The target was a bacterial endonuclease.

Target sequence: MPFHVYILQSDSDQSLYIGHTSNFEDRFLRHNQGRSTYTKARRPWRLLYREEVETRASAVRRERELKSFHSRDILLELAKNKR

Starting minibinder: MDEELERILRALLEMDSDSAPYLLYLAAKAFGKSEVFRRFAELARDKYSPELFRDFKEDAKEQFAEIVRDEGESNEAVEALEREFDEVERERNQ

The predicted pose of the binder on its target:
């Protein structure tokens, strides 16, 4: 069962959110419905980047890796090259 | 209280990450559901106002349910998480 690692971009302040889920459509909807504590205040969010990995453990590791980049430019380039 | 467990739970509460519910799930399996969920709920109560605590509970419950479902387990652990959060909320004004 695939897991999704994703980057969202806030329309309100252009901040980025990095997460993972086994059901992207449901999690994305919940973010934009204000049902997630960390993303509620900066709605709406749009999908910037998504990739699939095989296991939740890999998704956790990949999410941490992406968060270790402290550069919006690097993350934005990743999104352009992988779309 | 296990000092290592306490440190782990405090760290999980401060995570702005979808990884925290998964790590909570692993901690519950290692240390016991009731103790882990109770302490996590207490730490959340201390951090959040009543309105934010309720929002945090619902978000955590939904993410935890996704994990339990993906692992092929019954909803028993999700119900236990919710009960501990509800109990902690009732005790706020004691």
């Amino acid at each position: 069962m695939p897991f999704h690692v994703y980057i969202l971009q806030s329309d309100s302040d252009q901040s980025l959110y990095i997460g993972h889920t086994s059901n992207f459509e449901d999690r994305f909807l919940r973010h934009n419905q204000g049902r997630s504590t960390y993303t509620k205040a900066r709605r709406p969010w749009r999908l910037l980047y998504r990739e699939e990995v095989e296991t939740r453990a890999s998704a956790v590791r990949r999410e941490r890796e992406l968060k270790s980049f402290h550069s919006r430019d690097i993350l934005l380039e990743l999104a352009k090259n992988k779309r | 209280m296990d000092e290592e467990l306490e440190r782990i739970l405090r760290a999980l509460l401060e995570m702005d990450s979808d990884s925290a519910p998964y790590l909570l799930y692993l901690a519950a399996k290692a240390f016991g559901k009731s103790e882990v969920f109770r302490r996590f709920a207490e730490l959340a109560r201390d951090k959040y106002s009543p309105e934010l605590f309720r929002d945090f509970k619902e978000d955590a419950k939904e993410q935890f349910a996704e994990i339990v479902r993906d692992e092929g387990e019954s909803n028993e652990a999700v119900e236990a998480l919710e009960r501990e959060f509800d109990e902690v909320e009732r005790e706020r004004n004691q």

All structures and binding outcomes described here were predicted by computation, and none was measured in an experiment.

The first mutant changed binder serine 17 to arginine, aspartate 18 to tyrosine and phenylalanine 56 to asparagine, and ranked about level with the starting design, which remained the parent. In the binder, Arg17 gave up hydrogen bonds to target Glu63 and Lys67, Tyr18 traded a polar network for packing against target Tyr17, and Asn56 made no lasting contact. The binder shifted, and new contacts with target Arg64 and Lys67 may have compensated.

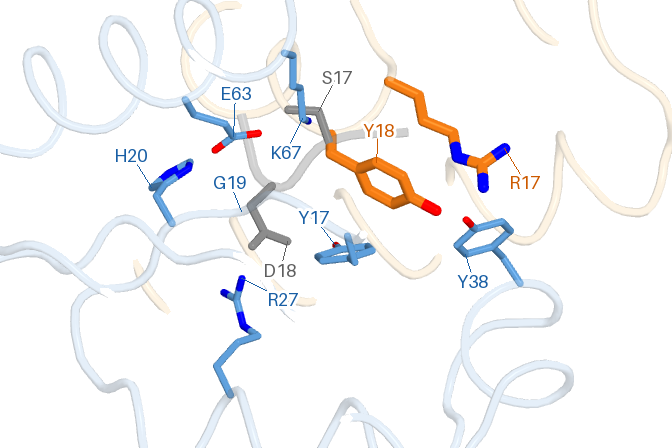
Aspartate 18 to tyrosine and serine 17 to arginine near target Tyr17, Glu63 and Lys67, with old side chains gray, new ones orange and target residues blue. In every panel, a dashed line is a polar contact in that particular model; the discussion ignores those that don't recur across predictions.

Mutating aspartate 16 to lysine, aspartate 55 to glutamate and glutamine 63 to histidine was predicted to improve binding. Each new side chain kept its predecessor's role: Lys16 lay against target Tyr38, Glu55 paired with target Lys40, and His63 hydrogen-bonded to target Arg27. That arginine's salt bridge to binder Asp18 gave way to one with binder Glu66. No single mutation could be credited, and all three passed into the new parent.

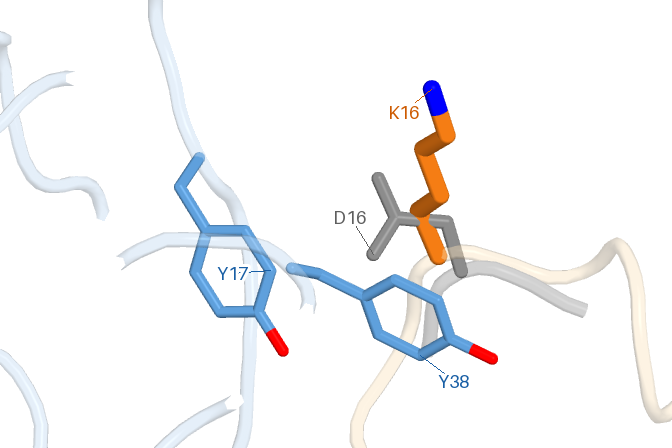
Aspartate 16 to lysine, beside target Tyr17 and Tyr38.

Leucine 13 to valine, lysine 16 to glutamate and tyrosine 48 to phenylalanine together gave a poorer predicted binder. All three lay near target Tyr38, which lost its hydrogen bond to the backbone of binder residue 13. Binder Glu66 also lost its salt bridge to target Arg27, but other contacts formed, leaving the cause unclear.

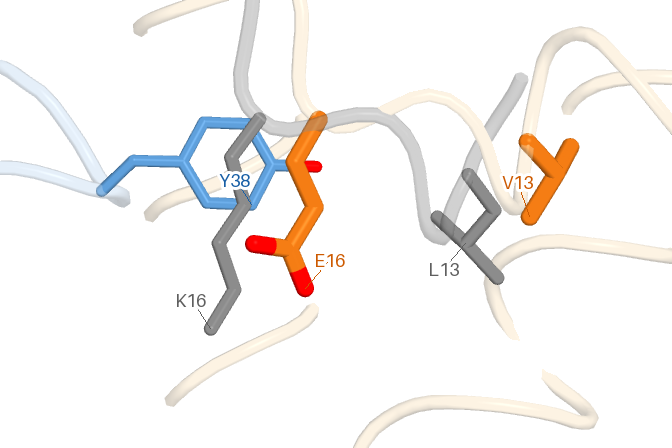
Lysine 16 to glutamate and leucine 13 to valine, around target Tyr38.

The mutant combining tyrosine 48 to leucine with aspartate 59 to phenylalanine ranked far worse. Asp59, on the binder's fourth helix, had rested against target Ser36 and hydrogen-bonded to the backbone of target Thr37. A phenyl ring cannot make that bond, and this one only grazed target Tyr17. Binder Leu48 lost tyrosine's faint contacts, so either mutation may have contributed.

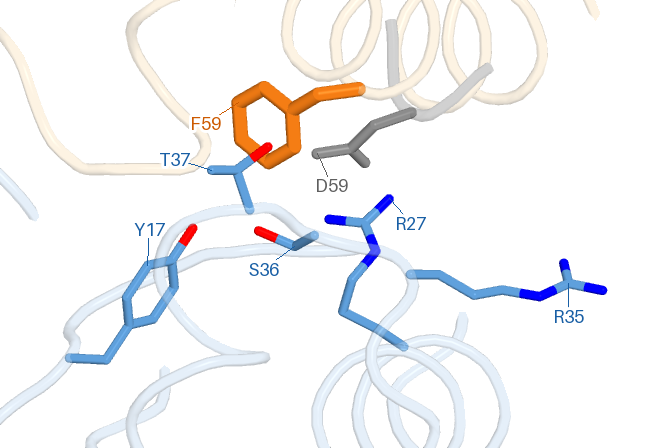
Aspartate 59 to phenylalanine, near target Tyr17, Ser36 and Thr37.

Changing glutamate 55 to lysine, glutamate 62 to valine and glutamate 66 to leucine was predicted to impair binding severely. In the parent, these fourth-helix carboxylates had formed salt bridges with target Lys40, Arg27, Arg30 and Arg56. The mutant could not be placed reliably on the target, probably because the helix no longer complemented that basic surface.

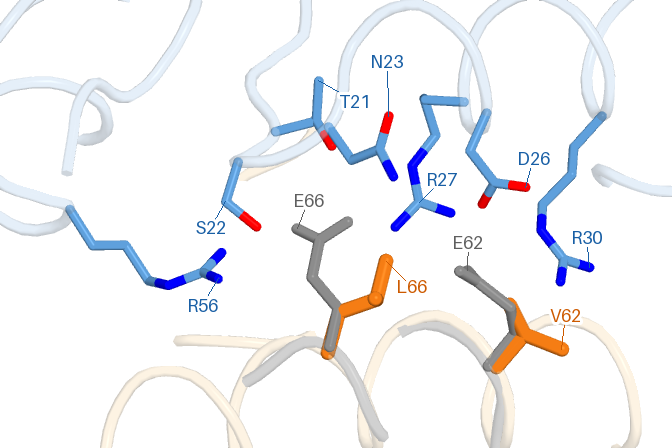
Glutamate 66 to leucine and glutamate 62 to valine, overlaid on the parent's pose near target Arg27, Arg30 and Arg56.

The single mutation phenylalanine 64 to isoleucine produced a better predicted binder, which became the parent. Neither side chain made sustained contact with the target, although binder Ile67 now packed against target Arg56. The benefit was presumably indirect, perhaps a small adjustment in how the fourth helix sat.

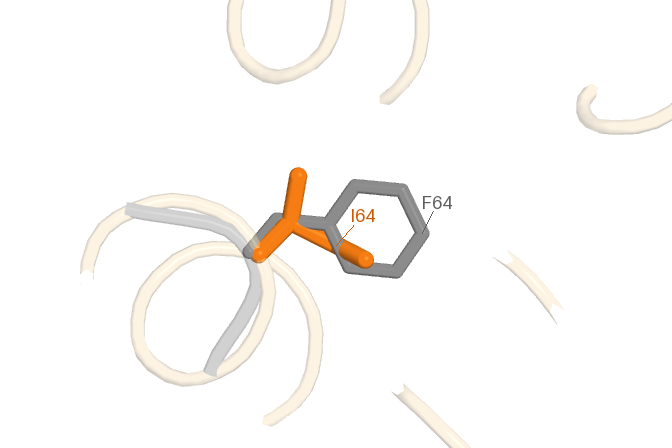
Phenylalanine 64 to isoleucine, with no target residue near enough to draw.

With tyrosine 22 to arginine and glutamate 62 to methionine, the design ranked far worse. Binder Tyr22 had covered target Arg56 and Val60, while binder Glu62 had paired with target Arg27 and Arg30. No dependable pose emerged, plausibly because a positive charge was added and a negative one removed opposite these arginines.

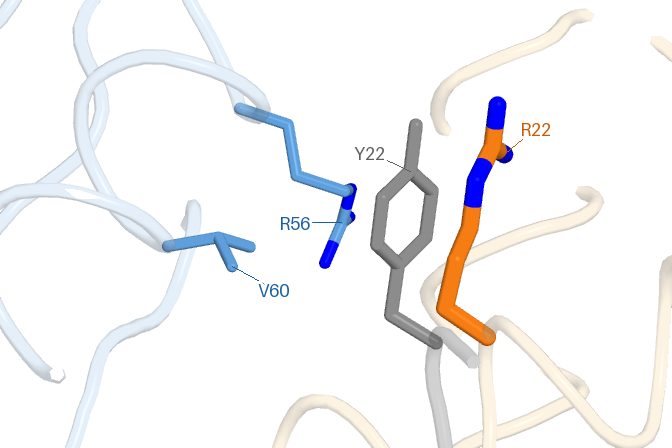
Tyrosine 22 to arginine, by target Arg56 and Val60.

Aspartate 59 to glutamine, paired with glutamate 62 to lysine, yielded a much poorer predicted binder. The parent's short Asp59 had hydrogen-bonded to both the backbone and the side chain of target Thr37, an arrangement that glutamine might not reproduce. Binder Lys62 would probably repel target Arg27 and Arg30, though the mutant's placement was too uncertain to show this.

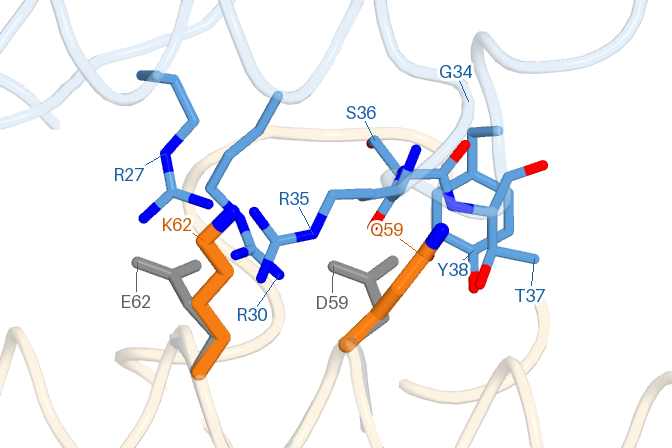
Aspartate 59 to glutamine and glutamate 62 to lysine, overlaid on the parent's pose near target Arg27, Arg30 and Thr37.

On its own, glutamate 66 to tyrosine was predicted to impair binding greatly. The glutamate had bridged target Arg27 and Arg56 while hydrogen-bonding to target Thr21 and the backbone of target Ser22. A bulky, neutral phenol apparently could not take over these roles, and no convincing complex was found.

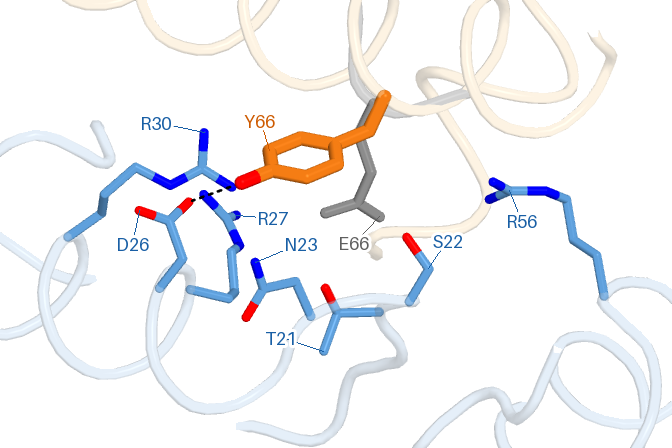
Glutamate 66 to tyrosine, among target Thr21, Ser22, Arg27 and Arg56.

Mutating glutamate 55 to glutamine left the ranking essentially unchanged, and the parent was retained. The salt bridge to target Lys40 became a hydrogen bond, suggesting that a polar partner sufficed here without a full charge.

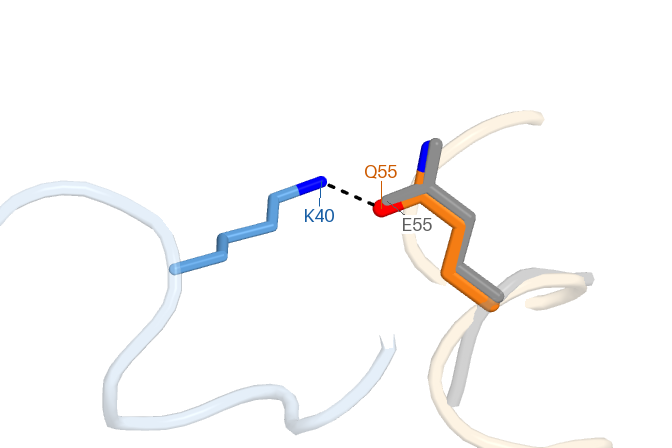
Glutamate 55 to glutamine, opposite target Lys40.

A mutant carrying tyrosine 48 to glycine and phenylalanine 56 to leucine ranked far below the parent. Binder Phe56 had leaned on target Thr37, and binder Tyr48 had brushed target Thr37 and Tyr38, but neither replacement kept contact. The binder also lost its hydrogen bond to target Tyr38, salt bridge to Lys40 and packing against Ser36. The rings may have supported this edge of the interface, although Phe56 had been replaced without net cost in the shifted first mutant.

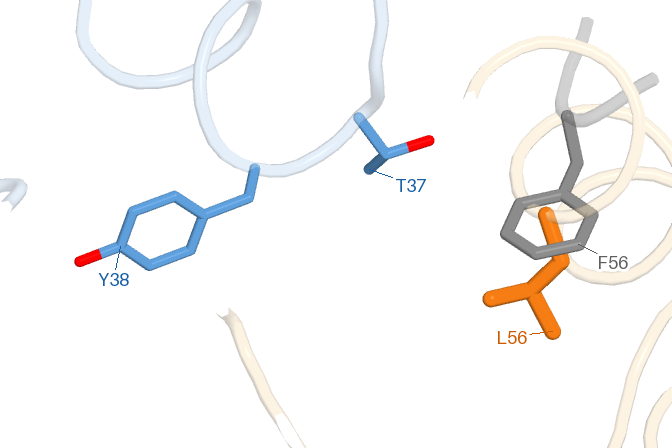
Phenylalanine 56 to leucine, next to target Thr37 and Tyr38.

Serine 17 to valine made a far poorer predicted binder. In this binder loop, the serine hydroxyl had hydrogen-bonded to target Glu63 and Lys67, whereas valine merely pressed against them. Covering charged groups with hydrocarbon was probably costly. Arginine had been tolerated here, but it is polar and came with other mutations and a different pose.

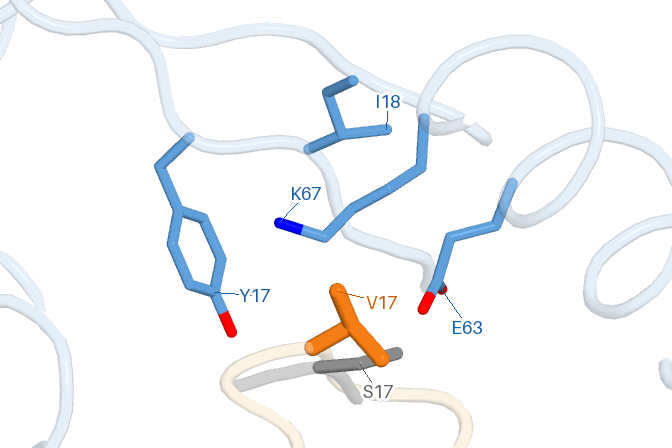
Serine 17 to valine, facing target Glu63 and Lys67.

Changing aspartate 18 to glutamate made little difference to predicted binding, so aspartate stayed. The longer carboxylate preserved the hydrogen bonds to target Tyr6, Tyr17 and the His20 backbone. It also reached target His31, without evident benefit.

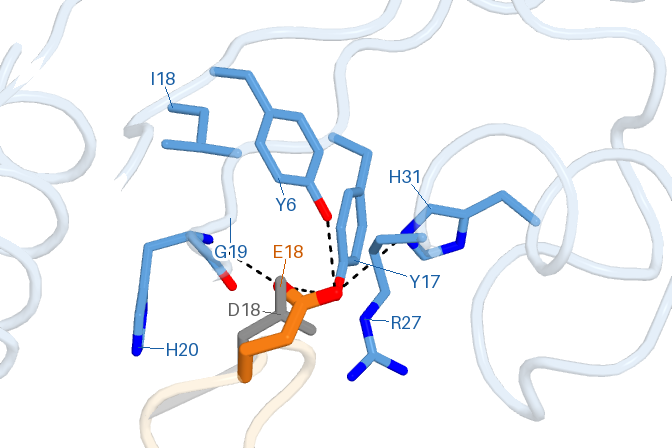
Aspartate 18 to glutamate, among target Tyr6, Tyr17, His20 and His31.

The aspartate 18 to asparagine mutant ranked worse. The amide kept the hydrogen bonds but no longer packed against target Tyr17, Gly19 and His20, and binder Phe56 lost its packing against target Thr37. Snug contact may have mattered more than charge alone, since both glutamate and, in the first mutant, tyrosine had packed against target Tyr17.

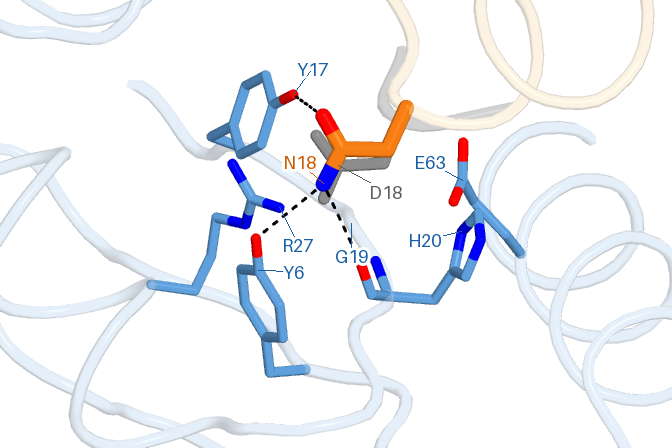
Aspartate 18 to asparagine, near target Tyr6, Tyr17, Gly19 and His20.

Together, aspartate 59 to lysine and isoleucine 67 to leucine were predicted to impair binding sharply. The original residues had engaged target Ser36 and Thr37 at one end of the helix's contact face and target Arg56 at the other. The mutant had no trustworthy pose. Charge reversal near a basic surface seemed the likelier cause, but the mutations were not separated.

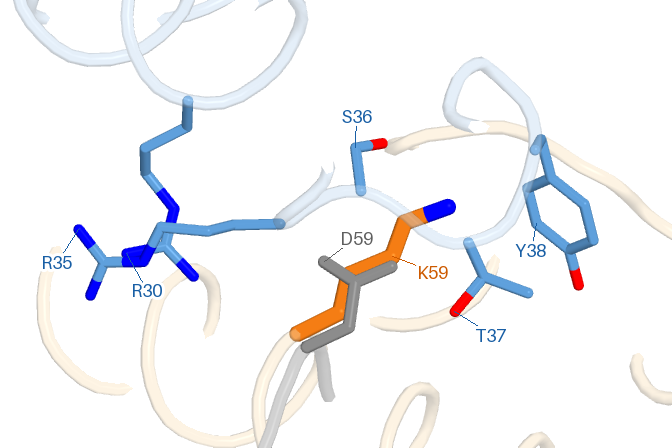
Aspartate 59 to lysine, overlaid on the parent's pose near target Arg35, Ser36 and Thr37.

Leucine 13 to asparagine with tyrosine 48 to phenylalanine ranked better, and this mutant became the parent. Neither new residue touched the target consistently, and the backbone hydrogen bond from binder residue 13 to target Tyr38 disappeared, so the contacts did not explain the gain. Binder Phe48 had also appeared in a poorer mutant, leaving its own contribution uncertain.

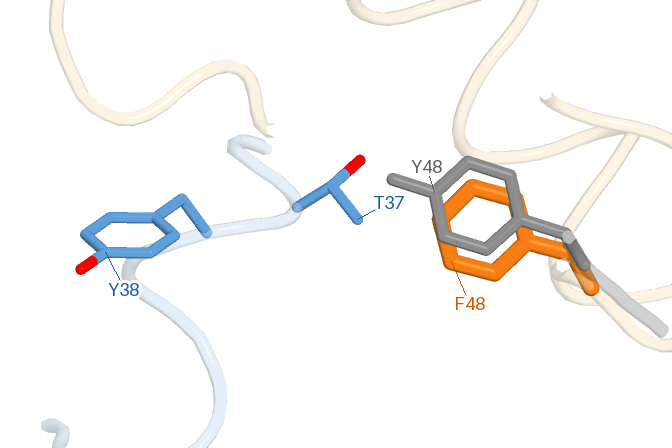
Tyrosine 48 to phenylalanine, with target Thr37 and Tyr38.

Mutation of glutamate 55 to tyrosine gave a much poorer predicted binder. The salt bridge to target Lys40 vanished, and the ring only skimmed target Gly34, Thr37 and Lys40. Because glutamine had been tolerated, the penalty probably arose from bulk or the missing polar bond rather than from lost charge.

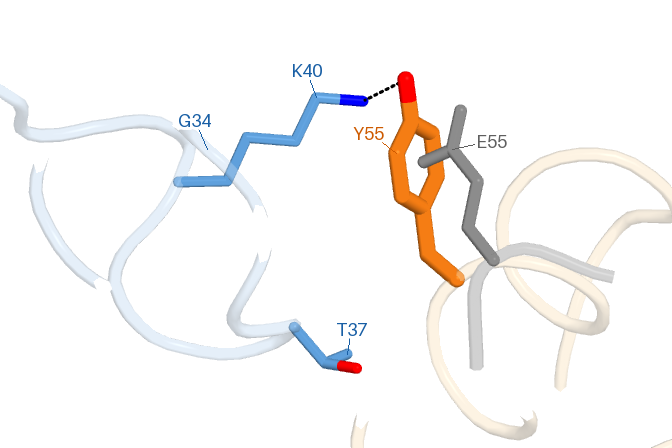
Glutamate 55 to tyrosine, beside target Gly34, Thr37 and Lys40.

Combining aspartate 18 to asparagine, glutamate 62 to lysine and glutamate 66 to methionine was predicted to impair binding drastically. The mutations removed the carboxylate facing target Tyr6 and Tyr17, along with those paired with target Arg27, Arg30 and Arg56. No reliable binding mode remained, consistent with lost charge complementarity.

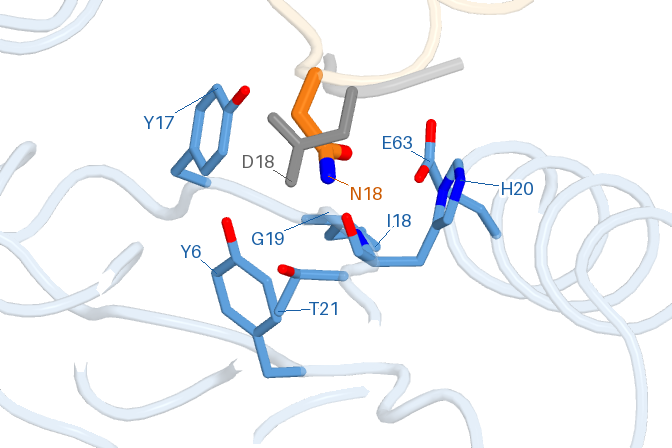
Aspartate 18 to asparagine, overlaid on the parent's pose near target Tyr6, Tyr17 and His20.

The best design overall carried leucine 13 to asparagine, aspartate 16 to lysine, tyrosine 48 to phenylalanine, aspartate 55 to glutamate, glutamine 63 to histidine and phenylalanine 64 to isoleucine. It ranked far better than the start, and its interface was predicted with confidence.

Final sequence: MDEELERILRALNEMKSDSAPYLLYLAAKAFGKSEVFRRFAELARDKFSPELFREFKEDAKEHIAEIVRDEGESNEAVEALEREFDEVERERNQ

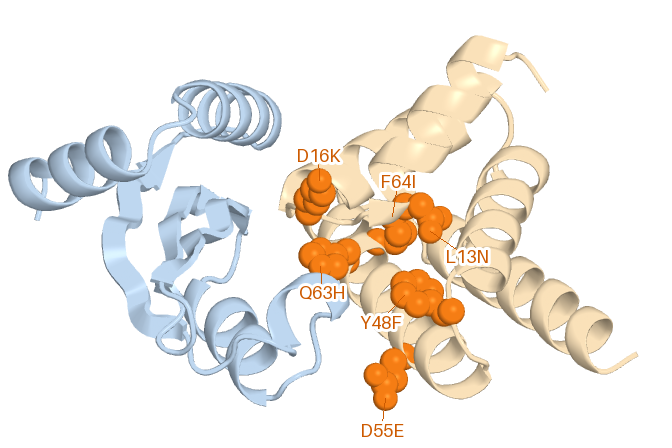
The final complex, with the target pale blue, the binder pale orange and side chains that differ from the start as orange spheres.

The predictions favored a binder that presented an acidic helix to the target's basic surface. Binder Glu62 and Glu66 met target Arg27, Arg30 and Arg56, and binder Asp59 hydrogen-bonded to target Thr37, though only Glu66 among these was tested alone. Binder Tyr22 and Asp70 also engaged target Arg56, while binder His63 met target Arg27. Binder position 55 suited a flexible polar partner for target Lys40, either glutamate or glutamine. Elsewhere on the binder, serine was favored at 17, between target Glu63 and Lys67, and either carboxylate at 18, against target Tyr6, Tyr17 and His20.

Predicted gains came from mutants that kept this polar core, making role-preserving substitutions or changing residues with little direct contact. The predictions disfavored positive charges opposite the target's arginines, aromatic or hydrophobic replacements for the fourth helix's contacting carboxylates, a nonpolar residue at binder position 17, and the joint removal of the rings at binder positions 48 and 56.